Side-chain changes in a minibinder against an anti-sigma factor antagonist

The target was an anti-sigma factor antagonist from Planctomycetota, possibly a single domain of the full protein. Its site comprised largely hydrophobic helical surfaces and adjoining loops. All structures were modeled, so every effect on binding is a prediction rather than a measurement.

Target sequence: MADSSLSISDQSGVHVVGFRDNSILDVLTIQKIGRELYELVEKDGKLKIVLDFENVRFLSSQALGVLLTLKRKADKAGAAVVLARLRPELARVFKITNLDKMFAFFDSQDAALAHFGVQPAREEKK

Starting binder, 94 residues: NEIEEFLRQEIRQLVRQIKNRLESEDAEDSEITRFLRSFLEILESFLDGEEDPEESAKRLERLLEENRDFLDEHPEIKEIILMAIFALAILAAN

This is the structural model for those sequences.
């Protein structure tokens, strides 16, 4: 049973990471999230990661620090990290701080998966 | 209220990191120490209640822009100022 603050699934070689906590305020939780994410990136230099923010209403500056470090580690390793389903109020903070230029954002999990060449489960309707 | 106090504590932690980095620098008048002192002055003005979060965020954004080449060479410091701007932007939005 997962005790982590993350839910992680593999969808055709793309790691889809969800956050169980809607407000990441605890330092130990932020550190735990950081370690789990860094391990994903360092495990395989060709990883594709979608961070799904659907449940996240608040992102602290320390959590941003983890994202910045993750992006730097991913770029070094050749991995890719994208963000999905940011709430409008959170996306606005990224925009006014010019942090929106450091990350790719998608409106849905399916859009993020399609970015990596992974088709939605409803592909047979094509 | 709870989120505001948490963010203020985050800014206090960033101040501590800046002070620790200044203590580890041997050169008294280097590009690193001049940047860190300017950065620290802005954060302490905010914490002392001399500026509101929006004003402090704008001062940090200007400091970041004025030192873009330096910060590109020091990503660990760049990350700290981005974290400070982010925290202040959240406070200003409330």
């Amino acid at each position: 049973m997962a005790d982590s603050s993350l839910s992680i699934s593999d969808q055709s070689g793309v790691h889809v990471v969800g956050f169980r906590d809607n407000s990441i305020l605890d330092v130990l939780t932020i550190q735990k999230i950081g370690r789990e994410l860094y391990e994903l990136v360092e495990k395989d230099g060709k990883l594709k990661i979608v961070l799904d923010f659907e449940n996240v209403r608040f992102l602290s500056s320390q959590a941003l620090g983890v994202l910045l470090t993750l992006k730097r580690k991913a770029d070094k390793a050749g991995a890719a990290v994208v963000l999905a389903r940011l709430r409008p109020e959170l996306a606005r903070v990224f925009k006014i701080t010019n942090l929106d230029k450091m990350f790719a954002f998608f409106d849905s999990q399916d859009a993020a998966l399609a970015h990596f060449g992974v088709q939605p489960a409803r592909e047979e309707k094509k | 209220n709870e989120i505001e106090e948490f963010l203020r504590q985050e800014i206090r932690q960033l101040v501590r990191q800046i002070k620790n980095r200044l203590e580890s620098e041997d050169a008294e008048d280097s590009e690193i120490t001049r940047f860190l002192r300017s950065f620290l002055e802005i954060l302490e003005s905010f914490l002392d209640g001399e500026e509101d979060p929006e004003e402090s965020a704008k001062r940090l954004e200007r400091l970041l822009e004025e030192n873009r080449d330096f910060l590109d060479e020091h990503p660990e410091i760049k990350e700290i100022i981005l974290m400070a701007i982010f925290a202040l932007a959240i406070l200003a939005a409330n």

Binder helix 1 (positions 3, 6, 7 and 10) lay against the target's Leu25, Phe58 and Ser60 through Gln62. Binder helix 4 (positions 79 to 90) covered a patch including the target's Leu64, Leu68, Val93 and Leu99. Each variant was made from and compared with the template, the best design up to that point.

The first variant, L82V/I90Y, altered helix 4, where Leu82 touched the target's Leu68 and Leu99, and Ile90 its Phe58 and Val93. The pair was predicted to be strongly destabilizing for binding. No reliable complex emerged. Valine may have fallen short of the leucines, or tyrosine may have crowded its site.

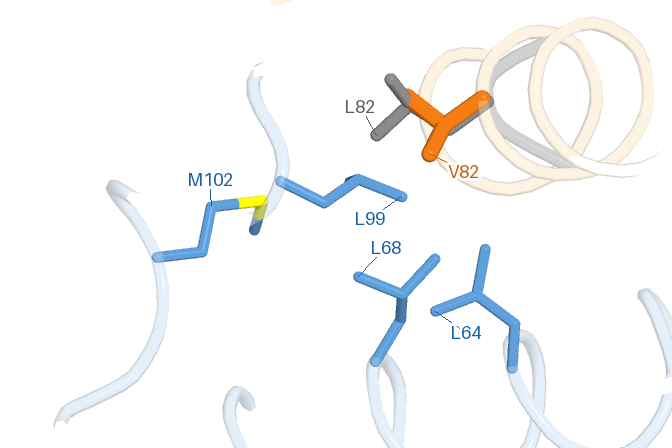
L82V laid onto the earlier design's pose near target Leu64, Leu68 and Leu99, with the old side chain gray, the new one orange and target residues blue. In every panel, a dashed line is a polar contact in that particular model; the text follows the consensus of the predictions, so the two can differ.

I3M/E10D changed helix 1. Ile3 rested on target Phe58, while Glu10 hydrogen-bonded to target Ser60, Ser61 and Gln62. Predicted binding came out stronger, and this variant became the template. Met3 stayed on Phe58, and Asp10 kept only the bonds to Ser61, through its side chain and backbone. The shorter acid may have fitted more snugly, but the contacts did not explain the gain.

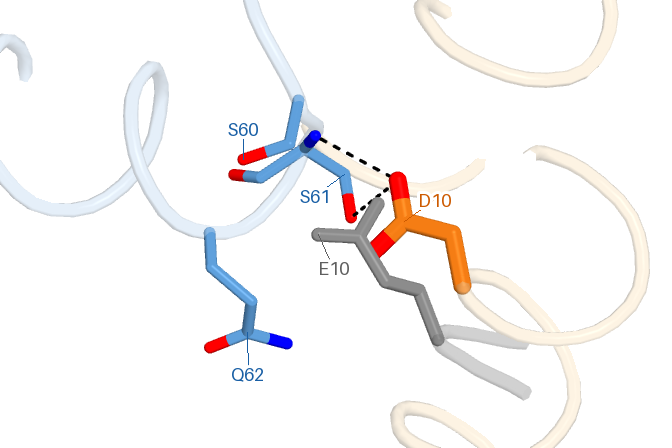
E10D beside target Ser60, Ser61 and Gln62.

L7F/M83R/I90Q replaced Leu7, against target Phe58; Met83, against target Ser61, Gln62 and Gly65; and Ile90, then against target Val93. The model gave the target a tighter partner, and all three changes were carried forward. Phe7 remained on Phe58. Arg83 bonded to the Ser61 backbone and lay along target Leu64 and Gly65, while Gln90 bonded to the target's Leu59 backbone and touched its Phe58, Leu90 and Val93. Pairing with backbone groups probably helped offset lost contacts with target Leu68, Thr69 and Arg72, although no change was tested alone.

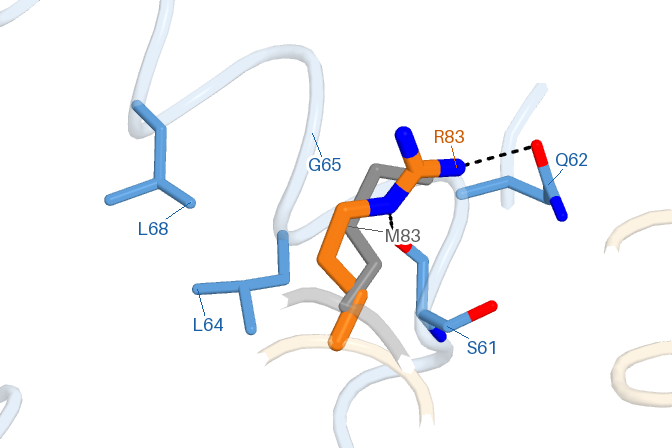
M83R beside target Ser61, Gln62, Leu64 and Gly65.

In D10A/L14I/N94A, the replaced residues were Asp10, bonded to target Ser61; Leu14, resting on that serine; and Asn94, a loop residue grazing target Phe58. The variant was predicted to bind far less tightly and had no dependable binding mode. Alanine's inability to maintain the Asp10 hydrogen bonds was a plausible cause.

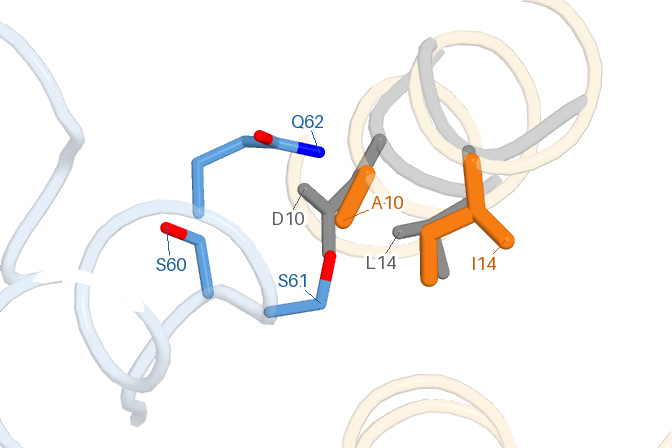
D10A and L14I laid onto the earlier design's pose near target Ser60, Ser61 and Gln62.

F6V/R83N shortened Phe6, which touched target Ile24 and Ser60, and Arg83, which spanned target Ser61, Leu64 and Gly65. Under these changes the predicted interface became much weaker. The binder could not be placed with confidence, perhaps because both helices lost reach at once.

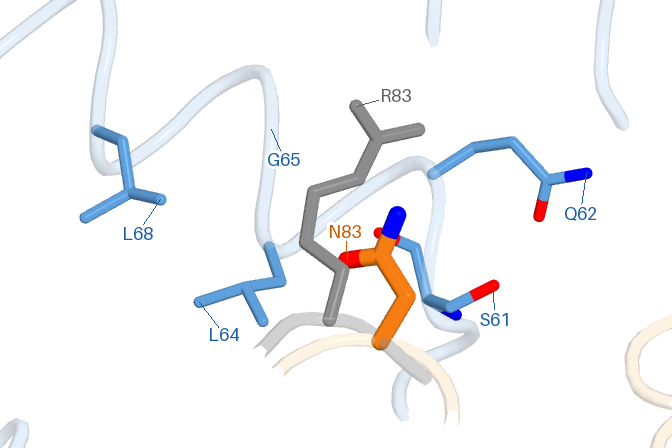
R83N beside target Ser61, Leu64 and Gly65.

L14Q/F86L/A87F altered Leu14 and Ala87, both near target Ser61, and Phe86, which sat among the target's Leu59, Leu64, Leu90, Val93, Phe94, Thr97 and Leu99. The computed effect on binding was severely destabilizing, and the placement was uncertain. Leucine may have underfilled that hydrophobic pocket, while a ring at position 87 may have lacked room.

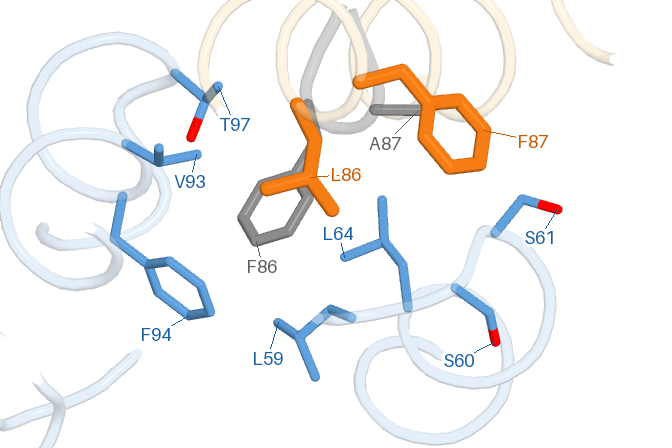
F86L and A87F near target Leu59, Ser61, Leu64 and Val93.

R83N/F86N/A89P changed three residues of helix 4: Arg83 at the target's Ser61 backbone, Phe86 in the pocket, and Ala89 just short of target Val93. Modeled binding came out far weaker. The binder shifted, and Asp10 lost its hold on Ser61. Asn83 bonded to that serine, Asn86 bonded to the target's Leu59 backbone, and Pro89 touched its Arg92 and Val93. These contacts apparently could not replace a buried ring, and proline may have distorted the helix.

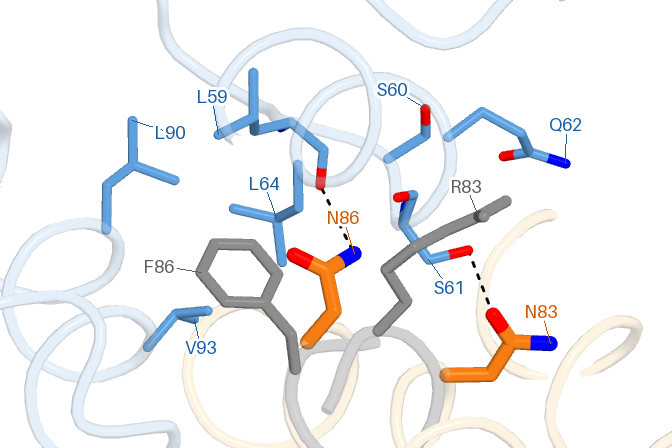
F86N and R83N near target Leu59, Ser61 and Leu64.

F6W/D10S/I85A replaced Phe6 at target Ile24 and Ser60, Asp10 at target Ser61, and Ile85 at target Thr97. The target was predicted to find this a much looser partner. Trp6 lay on target Leu25 instead, Ser10 scarcely reached Ser61, and Ala85 all but lost Thr97. The two smaller side chains were probably too short for their roles.

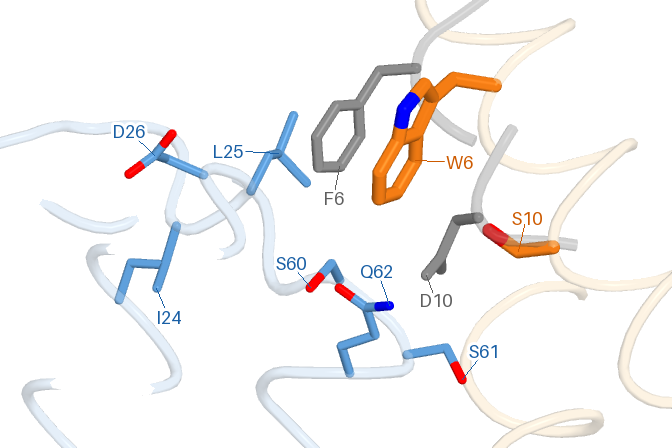
F6W and D10S near target Ile24, Leu25, Ser60 and Ser61.

L14F/I85M/F86P exchanged the binder residues facing target Ser61, Thr97 and the pocket, respectively. This variant was expected to bind far less tightly, and no credible complex formed in the model. Proline at 86 both removed the ring and lacked the backbone NH that a helix normally needs, making it the likeliest cause.

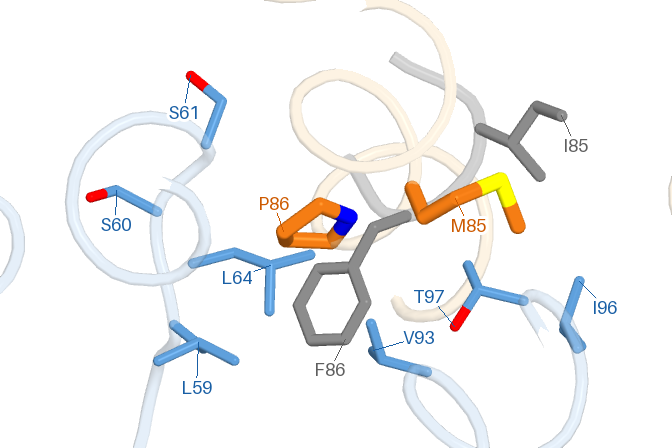
F86P and I85M near target Leu64, Val93, Ile96 and Thr97.

R83Y/F86Q substituted Arg83, which lay along target Ser61, Leu64 and Gly65, and the pocket residue Phe86. The predicted interface weakened greatly, leaving the binding mode unresolved. A polar amide probably suited the nonpolar pocket poorly, and the ring at 83 evidently did not compensate.

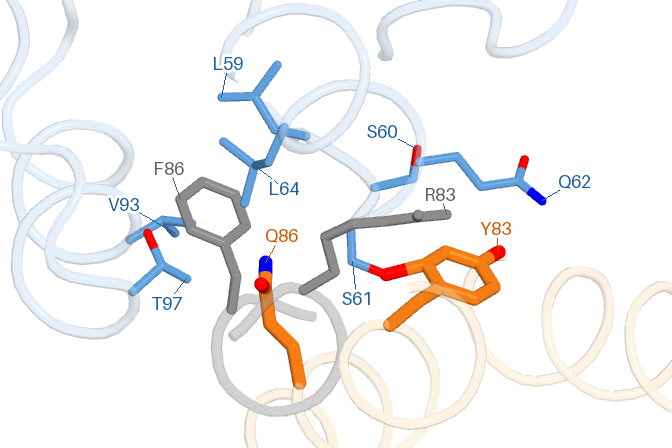
F86Q and R83Y near target Leu59, Ser61, Leu64 and Val93.

D10S/Q13E/F86M changed Asp10 at target Ser61, Gln13 at target Gln62, and Phe86 in the pocket. The set was predicted to destabilize binding severely and yielded no trustworthy placement. Methionine is hydrophobic but may not have matched the flat ring's shape, although the simultaneous loss of Asp10 prevented a firm attribution.

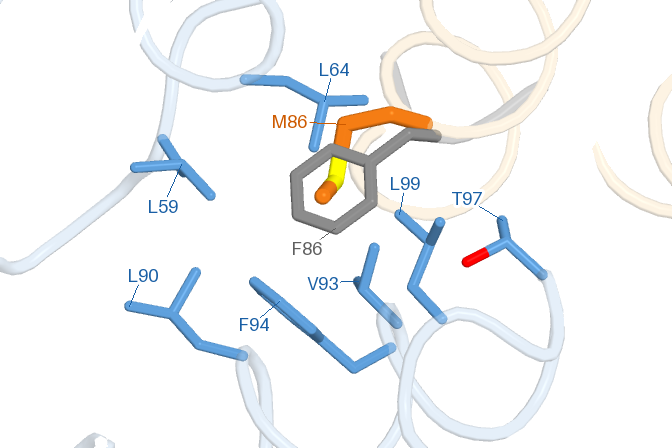
F86M among target Leu59, Leu64, Val93, Phe94 and Leu99.

L14R/E61K placed positive charges at binder Leu14, which touched target Ser61, and binder Glu61, a helix 3 residue that grazed target Ile96. Predicted binding came out weaker. Arg14 formed a hydrogen bond to the serine, and Lys61 lay against Ile96, so the contacts did not account for the loss. Repulsion between Lys61 and the target's Arg92 was one possibility.

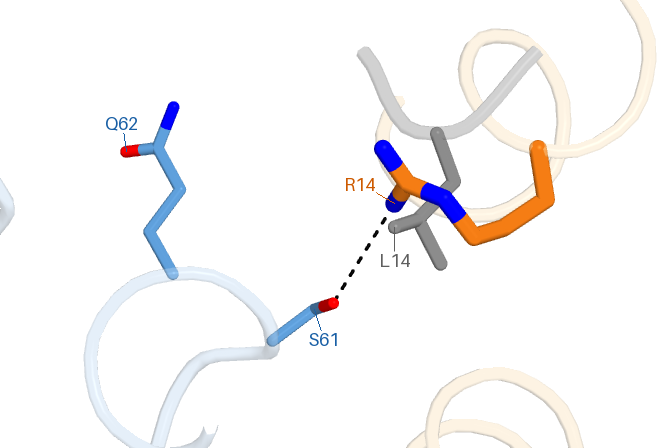
L14R beside target Ser61 and Gln62.

E79T/Q90Y replaced Glu79, against target Leu68, and Gln90, bonded to the target's Leu59 backbone. The modeled result was a much looser partner for the target. Thr79 hydrogen-bonded to target Arg72. Tyr90 bonded to the target's Arg57 backbone and still touched its Leu90 and Val93, but gave up Leu59 and Phe58. The ring may have been a poor substitute for an amide at this loop.

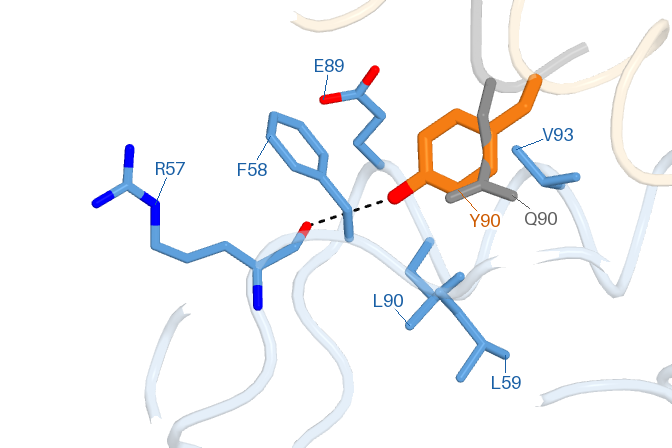
Q90Y near target Arg57, Phe58, Leu59 and Val93.

F6A/L14I/R83F altered Phe6 at target Ile24 and Ser60, together with Leu14 and Arg83, both at target Ser61. The variant was predicted to bind far less tightly. Ala6 only brushed target Leu25, and Ile14 made no lasting contact. Phe83 bonded to Ser61 through its own backbone and spread over target Leu64, Gly65 and Leu68. Because position 83 stayed engaged, the losses in helix 1 may have mattered more.

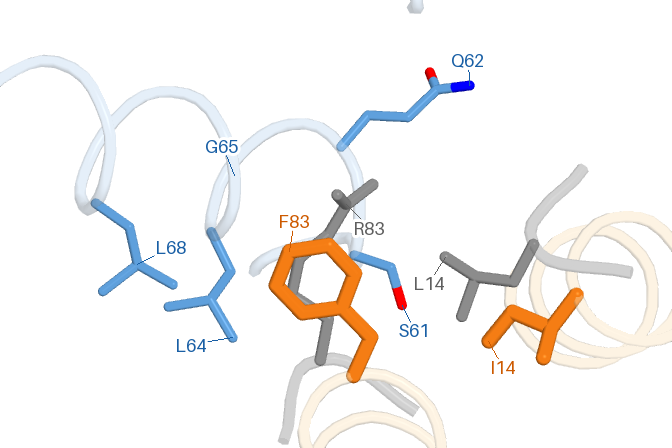
R83F and L14I near target Ser61, Leu64, Gly65 and Leu68.

F6R/F86Q introduced polar side chains at Phe6, which covered target Ile24 and Ser60, and at Phe86 in the pocket. The computed interface became much weaker, with no well-defined complex. As in the earlier F86Q variant, the cost of burying an amide among hydrophobic residues was a likely contributor.

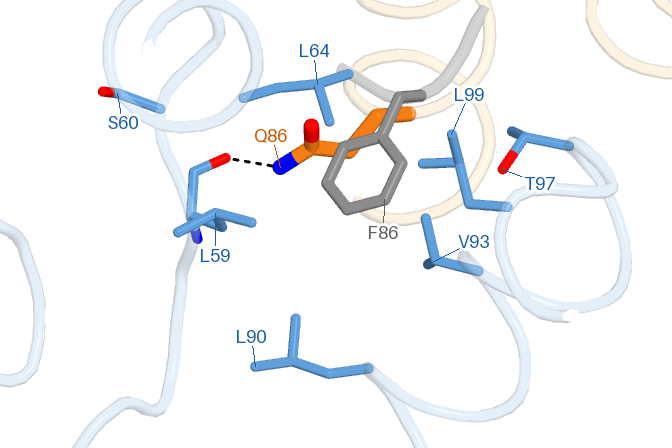
F86Q among target Leu59, Leu64, Val93 and Leu99.

L14Y/Q90F/N94I replaced Leu14 at target Ser61, Gln90 at the target's Leu59 backbone, and Asn94 near target Phe58. The prediction was a large destabilization of binding, without a reliable placement. The phenylalanine side chain could not reproduce the glutamine's hydrogen bond, and tyrosine may have been too bulky at 14.

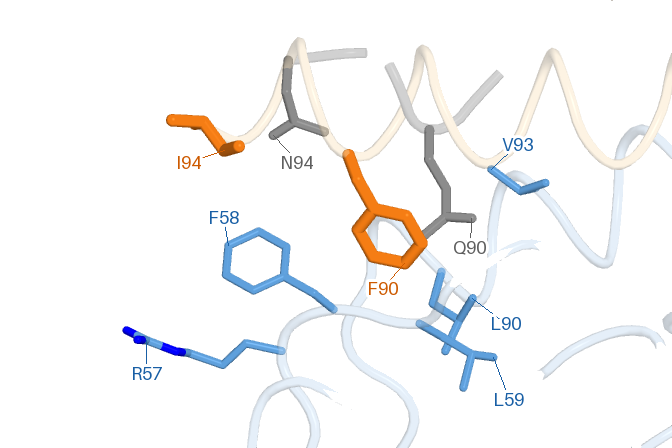
Q90F and N94I near target Arg57, Phe58 and Leu59.

L14S/E79I/Q90E changed Leu14 at target Ser61, Glu79 at target Leu68, and Gln90 at the target's Leu59 backbone. Predicted binding came out far weaker, and the binder's position was uncertain. Glutamate resembles glutamine in size but normally cannot donate a hydrogen bond, and its charge may have been unwelcome beside the target's Leu90 and Val93.

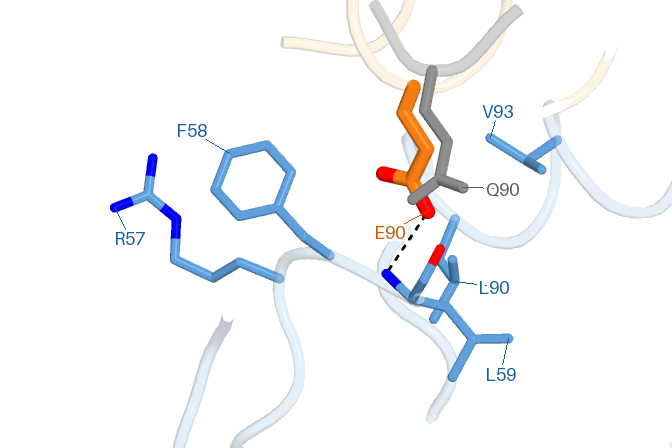
Q90E near target Phe58, Leu59, Leu90 and Val93.

E61L/I81V/A93L altered binder Glu61, which grazed target Ile96, and binder Ile81 and Ala93 in helix 4, neither in steady contact with the target. The target was predicted to find this a tighter partner, and it became the template. Leu61 remained marginal and Val81 stayed clear of the target, but Leu93 now lay against target Arg92. Contact with the arginine's aliphatic stem may have extended the interface, although that change was not isolated.

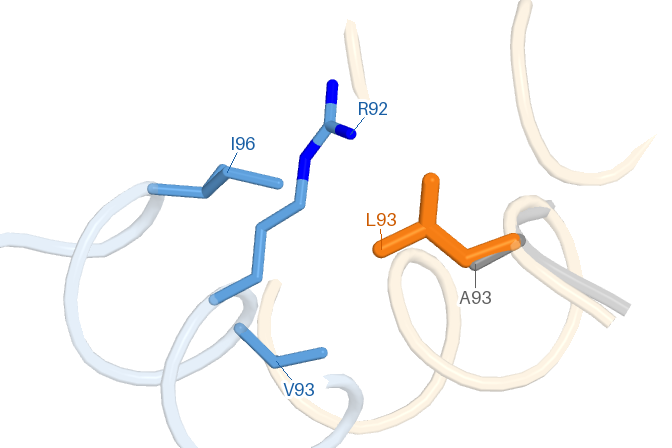
A93L beside target Arg92, Val93 and Ile96.

D10L/L14K/E79P replaced Asp10 and Leu14, both at target Ser61, and Glu79, which touched target Leu68 and formed a salt bridge with its Arg72. The variant was predicted to bind far less tightly and gave no convincing complex. Removing both acids would have eliminated their polar pairings, and proline may have disturbed helix 4.

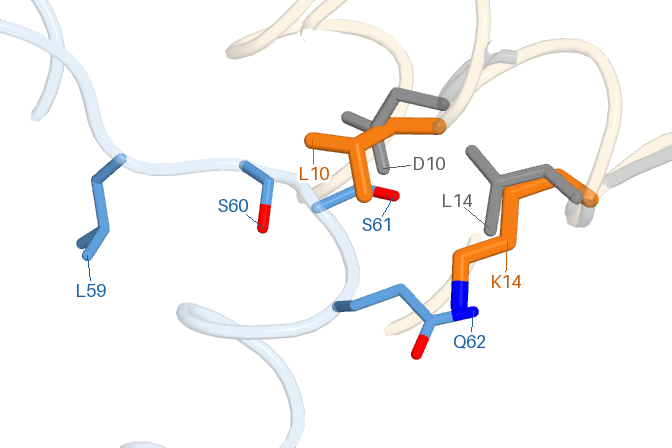
D10L and L14K laid onto the earlier design's pose near target Ser60, Ser61 and Gln62.

The best design overall combined I3M/E10D, L7F/M83R/I90Q and E61L/I81V/A93L. It was predicted to bind far better than the starting design, with a confidently modeled interface.

Final sequence: NEMEEFFRQDIRQLVRQIKNRLESEDAEDSEITRFLRSFLEILESFLDGEEDPEESAKRLLRLLEENRDFLDEHPEIKEIVLRAIFALAQLALN

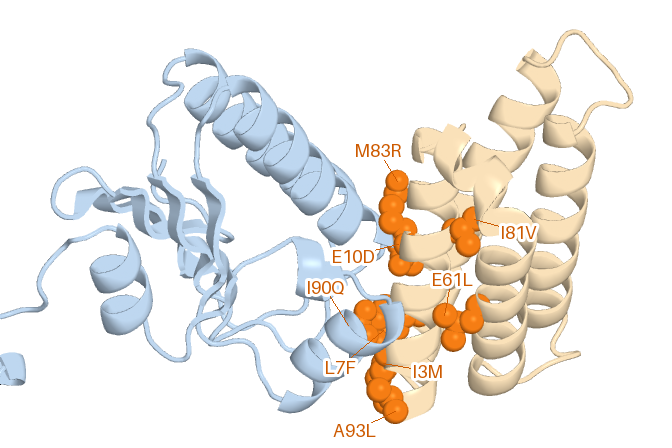
The final complex, with the target pale blue, the binder pale orange and side chains that differ from the start as orange spheres.

The predictions favored a binder that filled the pocket around target Leu59, Leu64, Val93 and Phe94 with phenylalanine at position 86 and secured its rim with hydrogen bonds. Those came from a short acid at 10 and arginine at 83, both engaging target Ser61, and from glutamine at 90, engaging the target's Leu59 backbone. Hydrophobic residues completed the surface: binder Met3 and Phe7 on target Phe58, Phe6 on target Ser60, Leu14 on target Ser61, Ile85 on target Thr97 and Leu93 on target Arg92. Binder Glu79 supplied an acid for that chain's counterpart charge, target Arg72.

The models disfavored every variant that replaced Phe86, Phe6 or Leu14, removed the acid at 10, or put a ring or an acid at 90, as well as those with proline in helix 4. Because changes always came in groups, these preferences were inferred from recurring patterns and did not establish the effect of any single residue.